# Mutating an antibody Fv against the GST N-terminal domain of GDAP1

The target was the GST N-terminal domain of mouse ganglioside-induced differentiation-associated protein 1 (GDAP1). The site spanned loops, a strand and a helical stretch, mixing acidic side chains with tryptophan, histidine, proline and leucine.

Target sequence: VHLILYHWTHSFSSQKVRLVIAEKALKCEEHDVSLPLSEHNEPWFMRLNSAGEVPVLVHGENIICEATQIIDYLEQTFLDER

Starting antibody: VH: QVQLQESGPGLVKPSETLSLTCTVSGFSVTEYSWHWVRQAPGKGLEWLGVIFYNGKTKYNTPFTSRLTISVDTSKNQFSLKLSSVTAADTAVYYCARRFTSTLDHWGQGTLVTVSS VL: EIVLTQSPDFQSVTPKEKVTITCRASQSVYTYLHWYQQKPDQSPKLLIKHVNRLVSGIPSRFSGSGSGTDFTLTINSLEAEDAATYYCQQSLNLQFTFGQGTKLEIK

Backbone model:
């Protein structure tokens, strides 16, 4: 099942999630949602996360918001060899 | 499937107003931000402006006094008006959808010629 | 205004060869640099977003690299259908700008 991450490159919260994805060598389709262009307020994004915040992880039908919850989800779902 | 189609007069007289409409299908015009880009014959792409999902607009600096972009939600369309045109405004005009900072869907373009 | 300067303006190329096109920004655009392909009499088509993210359906022979002010589009093994004009575009702010374009022709 395909991983999709909506993030903003300059967000600390987003960078933490991207680090975990990279450390686990997970394939992930990344979409940069630009806060300077107000893309986090667009209706298509608000349907994913009504708080209008990044990051948001989509895994199949699961939509996980907030960096801490996303990291917990990734740790529980994709076991690290170490 | 998102599709965009430009329409409007192909010939406009100098000093008059160029008016184009982009008809959007596959998505509601209220879901995204929508852009106009033009290309003079043999030249590169020139960004004109954007209308946001909420109706706000931003125009490329040289066009701020002449350009109006608007939306008609009942027809699922957005439009461009450029006043006081000259021969320099002859170009192919494109409408486009913005998704995650990029223009990922474009109309086929329509040539507008400014000539007496 | 952020000016994007592409090099070269024009290149005559042989099929199967590797082609590189550069885009230099007048100030850092970080990773907000995108590439479009435009074939004659067609609309521009998005190829690569955010420097190196290949759009679905685009052949893997296309790739992008760079950051900050210096960016490169690479076609690893040129196909005849790749003859087109290529544009870089920045989205750091709402004043979007495009490079002047690089035209590729088949020898």

Residues are numbered sequentially along each chain, not by an antibody scheme. All structures and outcomes described here were computed rather than measured. Each trial mutated the template, meaning the best design up to that point.

## Trial 1: heavy-chain Arg98Gln + light-chain Tyr32Ser + Arg53Gln

Heavy-chain Arg98 formed salt bridges with target Glu39 and Glu42. Light-chain Tyr32 hydrogen-bonded to target Trp8 and Asp32, while light-chain Arg53 paired with target Glu30. Swapped into the template, the mutations impaired predicted binding. No reliable complex emerged, but losing these polar contacts was a plausible cause.

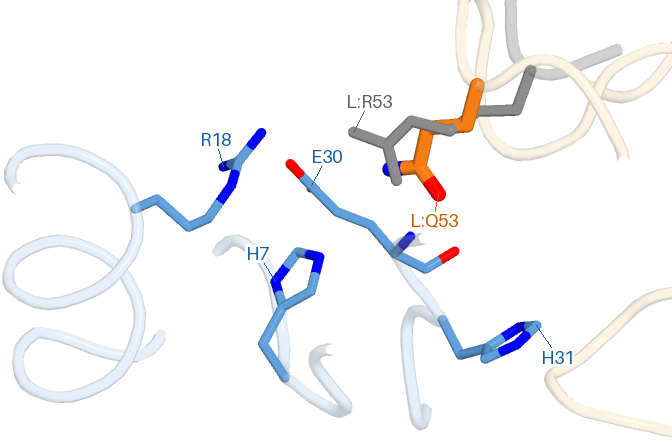
Light-chain Arg53Gln (old side chain gray, new orange) is shown with target Arg18, Glu30 and His31 (blue). In every panel, a dashed line is a polar contact in that particular model; only those that persist from model to model count as bonds in the text.

## Trial 2: heavy-chain Glu31Tyr + Tyr53His

Glu31 in CDR-H1 made a salt bridge with target Arg47, and Tyr53 in CDR-H2 lay against target Asn41, Glu42 and Pro43. Relative to the template, the double mutant was predicted to bind far worse. Its placement was uncertain; either the missing charge or the smaller ring at 53 could have contributed.

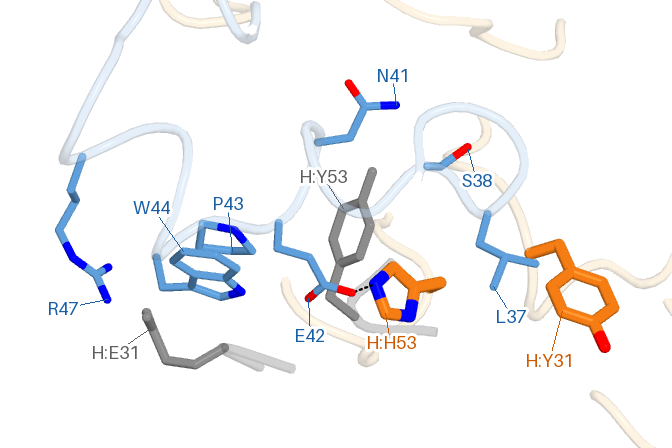
Heavy-chain Glu31Tyr + Tyr53His appear with target Asn41 to Trp44 and Arg47.

## Trial 3: heavy-chain Phe99Ser + light-chain Lys49Leu

Phe99 in CDR-H3 rested on target His31 and Trp44, and framework Lys49 hydrogen-bonded to the same histidine. The change badly hurt predicted binding. No dependable structure resulted, though serine cannot replace an aromatic face, nor can leucine's side chain form hydrogen bonds.

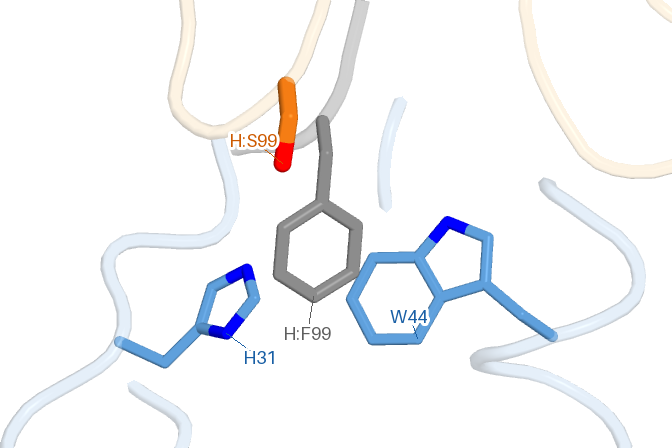
Heavy-chain Phe99Ser is shown with target His31 and Trp44.

## Trial 4: heavy-chain Thr30Trp + Tyr53Leu

Thr30 in CDR-H1 grazed target Pro43, part of the patch covered by heavy-chain Tyr53. With both mutated, predicted binding dropped. The arrangement remained unresolved, so crowding by tryptophan and loss of the tyrosine ring were only possible explanations.

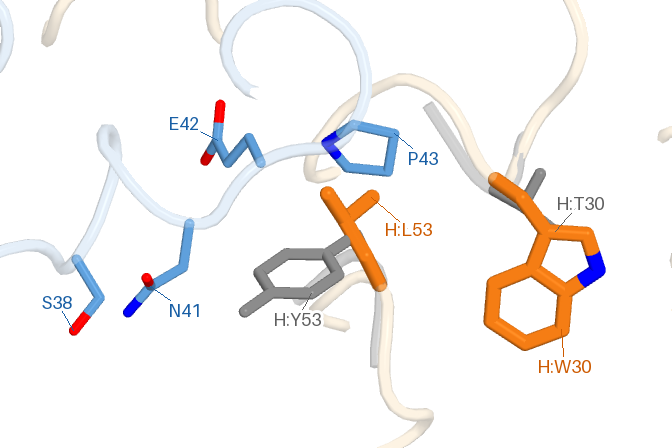
Heavy-chain Thr30Trp + Tyr53Leu appear with target Asn41, Glu42 and Pro43.

## Trial 5: heavy-chain Phe99Leu + light-chain Ser91Trp

Heavy-chain Phe99 contacted target His31 and Trp44, while Ser91 in CDR-L3 just reached target Leu37. Placed in the template, the mutations severely weakened modelled binding and left no trustworthy geometry. Leucine may have been a poor substitute for a flat ring, or tryptophan may have been too bulky.

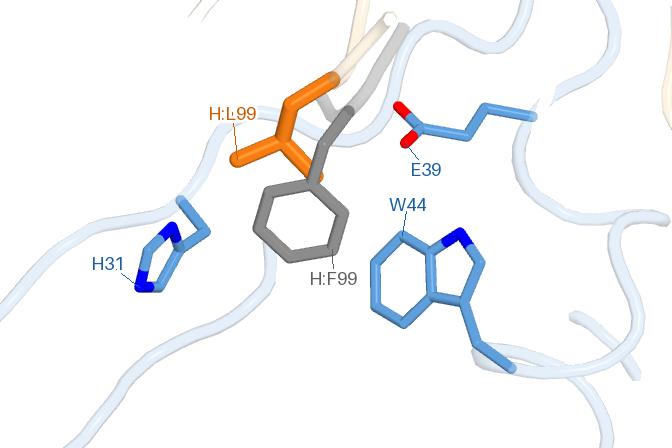
Heavy-chain Phe99Leu is shown with target His31, Glu39 and Trp44.

## Trial 6: heavy-chain Arg98Asn + light-chain His50Ala

Arg98 in CDR-H3 paired with target Glu39 and Glu42, and His50 in CDR-L2 leaned on target Asp32. Compared with the template, this variant was predicted to bind much worse. It could not be positioned reliably, but both shorter side chains may have left gaps.

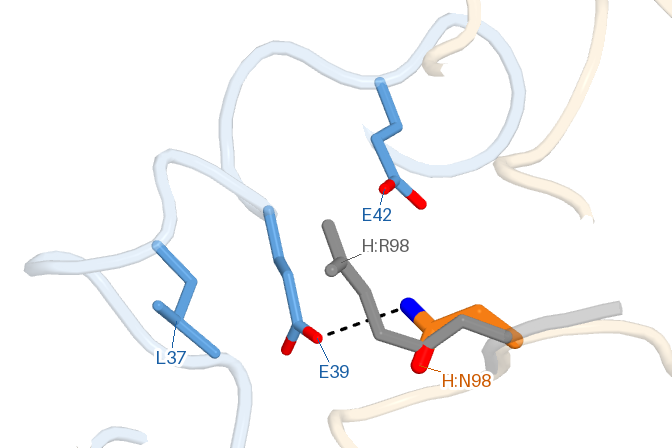
Heavy-chain Arg98Asn appears with target Leu37, Glu39 and Glu42.

## Trial 7: heavy-chain Arg98Leu + light-chain Arg53Gln + Phe96Leu

Heavy-chain Arg98 bridged target Glu39 and Glu42. Light-chain Arg53 paired with target Glu30 but sat near the like-charged target Arg18, and light-chain Phe96 touched target Leu37. The change helped predicted binding, and all three mutations entered the template.

Heavy-chain Leu98 packed against target Leu37 and Glu39. Nearby, heavy-chain Thr100 gained a backbone hydrogen bond to target Glu39, and heavy-chain Ser101 bonded to target Asp32. The new light-chain residues made little contact, and light-chain Lys49 lost its bond to target His31. Nonpolar packing and relief of repulsion may have outweighed the lost salt bridges, though no single mutation could be credited.

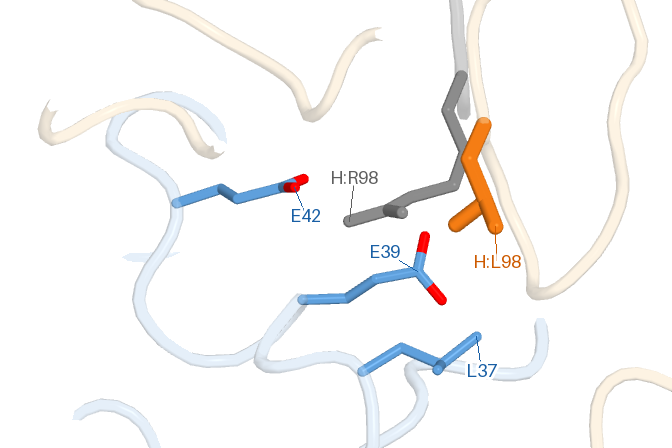
Heavy-chain Arg98Leu is shown with target Leu37, Glu39 and Glu42.

## Trial 8: heavy-chain Leu98Gln

Leu98 sat against target Leu37 and Glu39. Given glutamine alone, predicted binding fell sharply, and no convincing complex formed. Because the two side chains are similar in size, this suggested that leucine's nonpolar, branched surface mattered beside target Leu37.

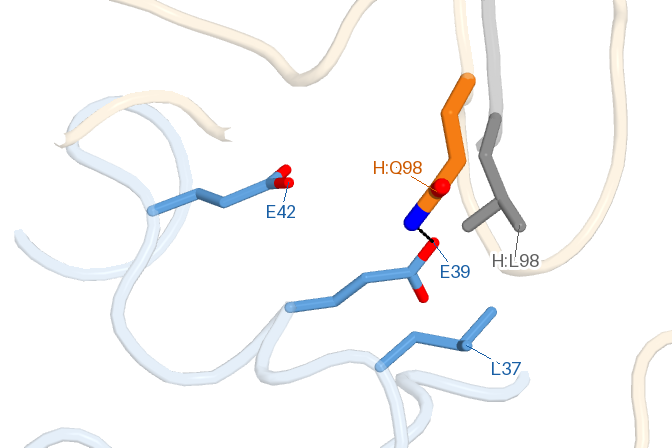
Heavy-chain Leu98Gln appears with target Leu37, Glu39 and Glu42.

## Trial 9: heavy-chain Glu31Ile + light-chain Tyr30Ser

Heavy-chain Glu31 engaged target Arg47 and the backbone of target Trp44, while light-chain Tyr30 lay on target His10. Introduced into the template, the pair impaired computed binding. Heavy-chain Ile31 packed against target Pro43 and Trp44, and light-chain Ser30 hydrogen-bonded to target His10. These gains apparently did not repay the losses, which included the salt bridge.

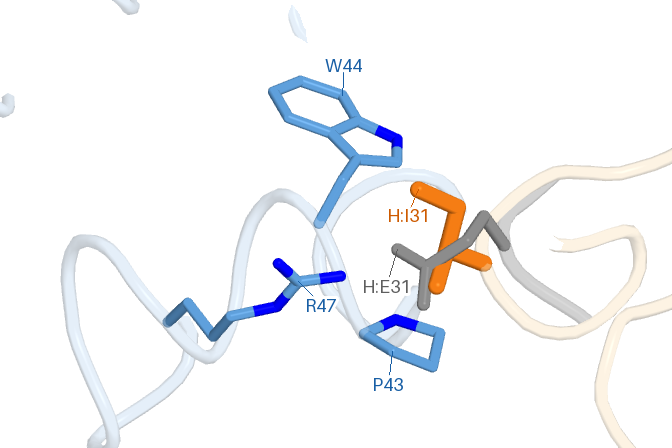
Heavy-chain Glu31Ile is shown with target Pro43, Trp44 and Arg47.

## Trial 10: light-chain Tyr30Ser + Leu92Asn

Tyr30 in CDR-L1 covered target His10, and Leu92 in CDR-L3 brushed target His10 and Pro36. Relative to the template, the variant was expected to bind better, and both mutations were kept. Light-chain Asn92 hydrogen-bonded to target His10, while light-chain Ser30 made only glancing contact. Histidine's ring nitrogens suit an amide partner, and the smaller serine may have made room for it.

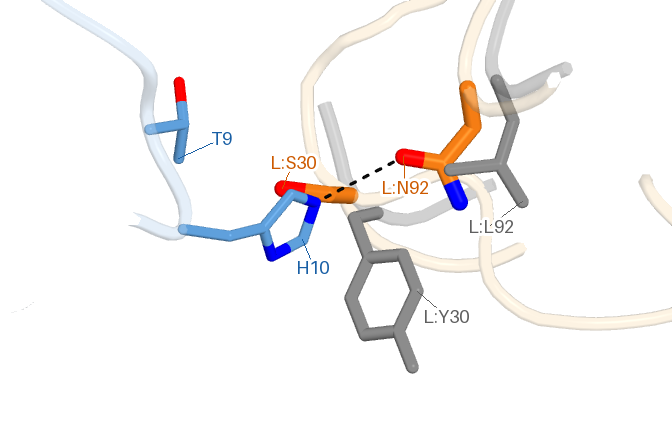
Light-chain Tyr30Ser + Leu92Asn appear with target Thr9 and His10.

## Trial 11: light-chain Ser30Tyr + Gln53Lys + Asn92Leu

In the light chain, Ser30 skimmed target Thr9 and His10, Gln53 had no lasting contact, and Asn92 bonded to target His10. The change greatly hurt predicted binding. Light-chain Tyr30 returned to the histidine and light-chain Lys53 formed a salt bridge with target Glu30, but hydrogen bonds to target His10, Glu39 and the Thr9 backbone disappeared. Those bonds seemed to matter more than the added charge pair.

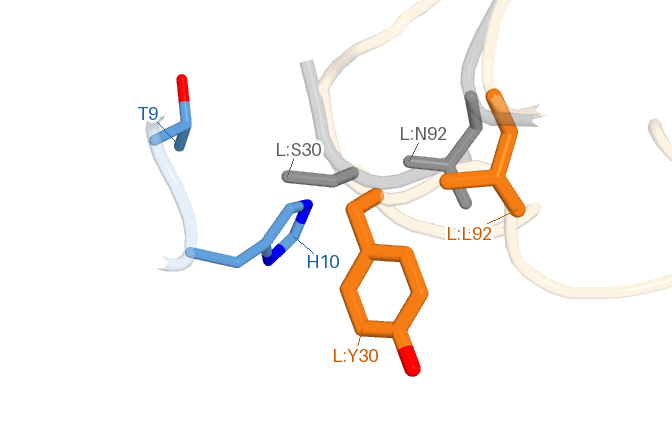
Light-chain Ser30Tyr + Asn92Leu are shown with target Thr9 and His10.

## Trial 12: heavy-chain Tyr32Val + Ser101Tyr + light-chain Tyr32His

Heavy-chain Tyr32 rested on target Trp44, and heavy-chain Ser101 hydrogen-bonded to target Asp32 and Glu39. Light-chain Tyr32 bonded to target Thr9 and Asp32. With these mutations, modelled binding declined.

Heavy-chain Val32 touched target Glu42, heavy-chain Tyr101 bonded to target Trp8 and Ser34, and light-chain His32 replaced light-chain Asn92 as the partner of target His10. Giving up the bonds to target Asp32 and the tyrosine against target Trp44 may have cost more than this rearrangement returned.

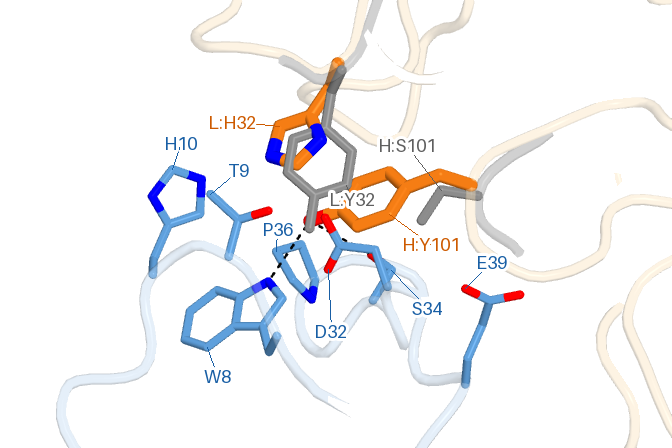
Heavy-chain Ser101Tyr + light-chain Tyr32His appear with target Trp8, Thr9, His10, Asp32 and Ser34.

## Trial 13: heavy-chain Tyr53Glu

Tyr53 lay across target Asn41, Glu42 and Pro43. Swapped into the template, glutamate probably impaired predicted binding and was not kept. It reached the same residues but brought a negative charge close to target Glu42, a likely source of repulsion.

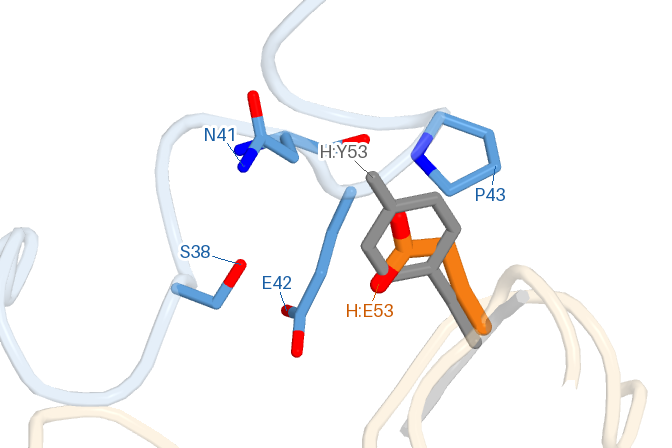
Heavy-chain Tyr53Glu is shown with target Asn41, Glu42 and Pro43.

## Trial 14: light-chain Thr31Asp

Thr31 in CDR-L1 scarcely reached target Thr9. Against the template, the mutant was predicted to bind slightly better and was carried forward. Aspartate both packed against target Thr9 and hydrogen-bonded to it. A carboxylate is a good hydrogen-bond acceptor, which plausibly explained the small gain.

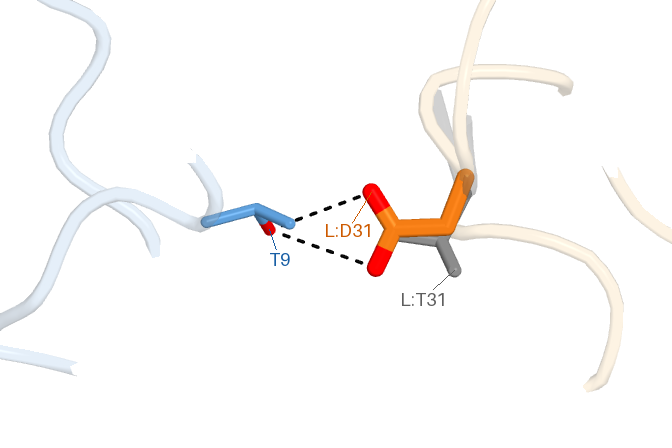
Light-chain Thr31Asp appears with target Thr9.

## Trial 15: light-chain His50Lys + Asn93Phe

His50 pressed against target Asp32, and Asn93 in CDR-L3 lightly touched target Leu37. The change hurt computed binding. Light-chain Lys50 gained a salt bridge to target Asp32 and a hydrogen bond to target Thr9, while light-chain Phe93 found no stable partner and heavy-chain Phe52 left target Ser38. These contacts did not clearly explain the decline.

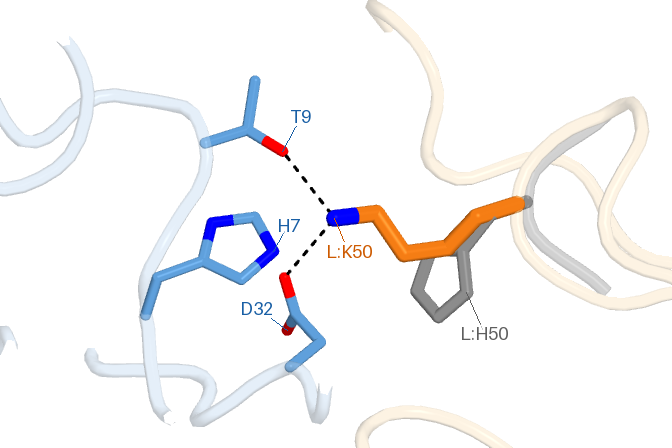
Light-chain His50Lys is shown with target His7, Thr9 and Asp32.

## Trial 16: heavy-chain Leu98Arg + light-chain Asp31Thr

Heavy-chain Leu98 contacted target Leu37 and Glu39, and light-chain Asp31 bonded to target Thr9. With both starting residues restored, predicted binding dropped steeply.

Arginine regained its salt bridges to target Glu39 and Glu42, but their backbone hydrogen bonds from heavy-chain Thr100 and Ser33 were lost, as was the aspartate's bond. Since Thr31Asp had brought only a slight gain, arginine likely caused most of the drop, perhaps by unsettling the neighboring loops.

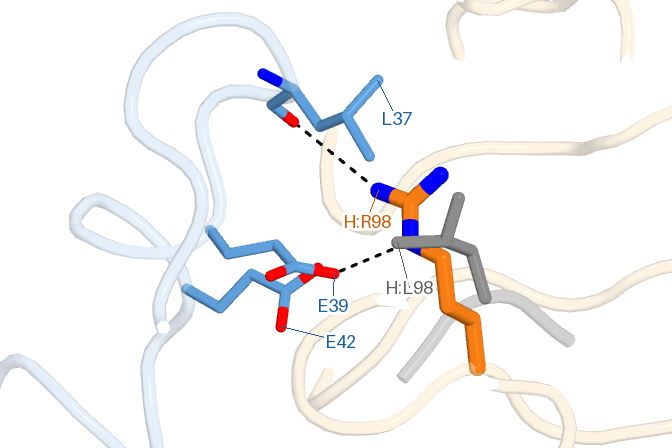
Heavy-chain Leu98Arg appears with target Leu37, Glu39 and Glu42.

## Trial 17: heavy-chain Tyr53Asp + Ser101Asn + light-chain Asp31Leu

Heavy-chain Tyr53 covered target Asn41 to Pro43, heavy-chain Ser101 bonded to target Asp32 and Glu39, and light-chain Asp31 held target Thr9. Put into the template, the mutations strongly impaired predicted binding. Without a credible structure, repulsion from target Glu42 and disrupted hydrogen bonds remained conjectures.

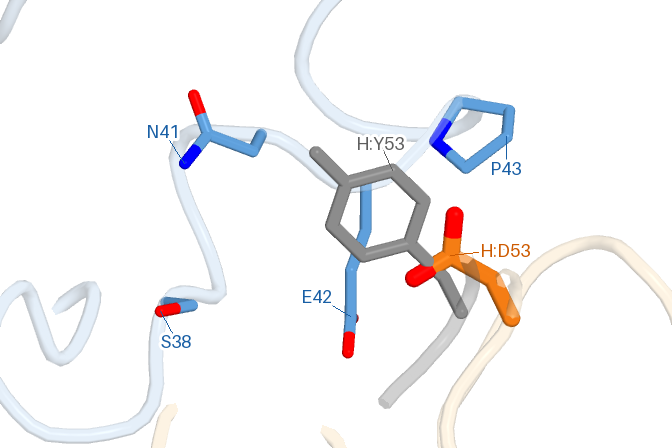
Heavy-chain Tyr53Asp is shown with target Asn41, Glu42 and Pro43.

## The final design

The best design came from trial 14 and carried heavy-chain Arg98Leu with light-chain Tyr30Ser + Thr31Asp + Arg53Gln + Leu92Asn + Phe96Leu. It was predicted to bind far better than the start, with moderate confidence in the modelled interface.

Final antibody: VH: QVQLQESGPGLVKPSETLSLTCTVSGFSVTEYSWHWVRQAPGKGLEWLGVIFYNGKTKYNTPFTSRLTISVDTSKNQFSLKLSSVTAADTAVYYCARLFTSTLDHWGQGTLVTVSS VL: EIVLTQSPDFQSVTPKEKVTITCRASQSVSDYLHWYQQKPDQSPKLLIKHVNQLVSGIPSRFSGSGSGTDFTLTINSLEAEDAATYYCQQSNNLQLTFGQGTKLEIK

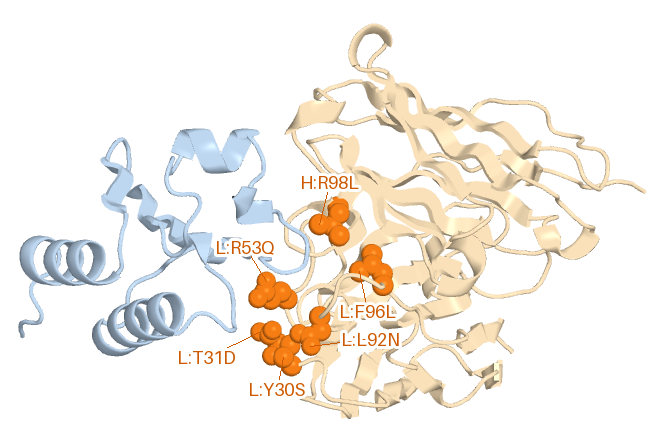
The final complex shows the target in pale blue, the antibody in pale orange and the mutated side chains as orange spheres.

## What this target wants from a binder

In the heavy chain, the predictions favored nonpolar leucine at 98 against target Leu37 and Glu39, with backbone hydrogen bonds from positions 33, 100 and 101 satisfying the target's glutamates. They also favored keeping heavy-chain Glu31 opposite target Arg47, aromatic rings at 32 and 99 on target Trp44, and tyrosine at 53 over target Pro43, although that evidence came mostly from combined mutations.

In the light chain, they favored hydrogen-bonding partners: aspartate at 31 for target Thr9, tyrosine at 32 for target Trp8, Thr9 and Asp32, and asparagine at 92, alongside serine at 30, for target His10.

The predictions argued against polar or charged residues at heavy-chain 98, acids at heavy-chain 53, and salt bridges gained at the expense of existing hydrogen bonds and packing.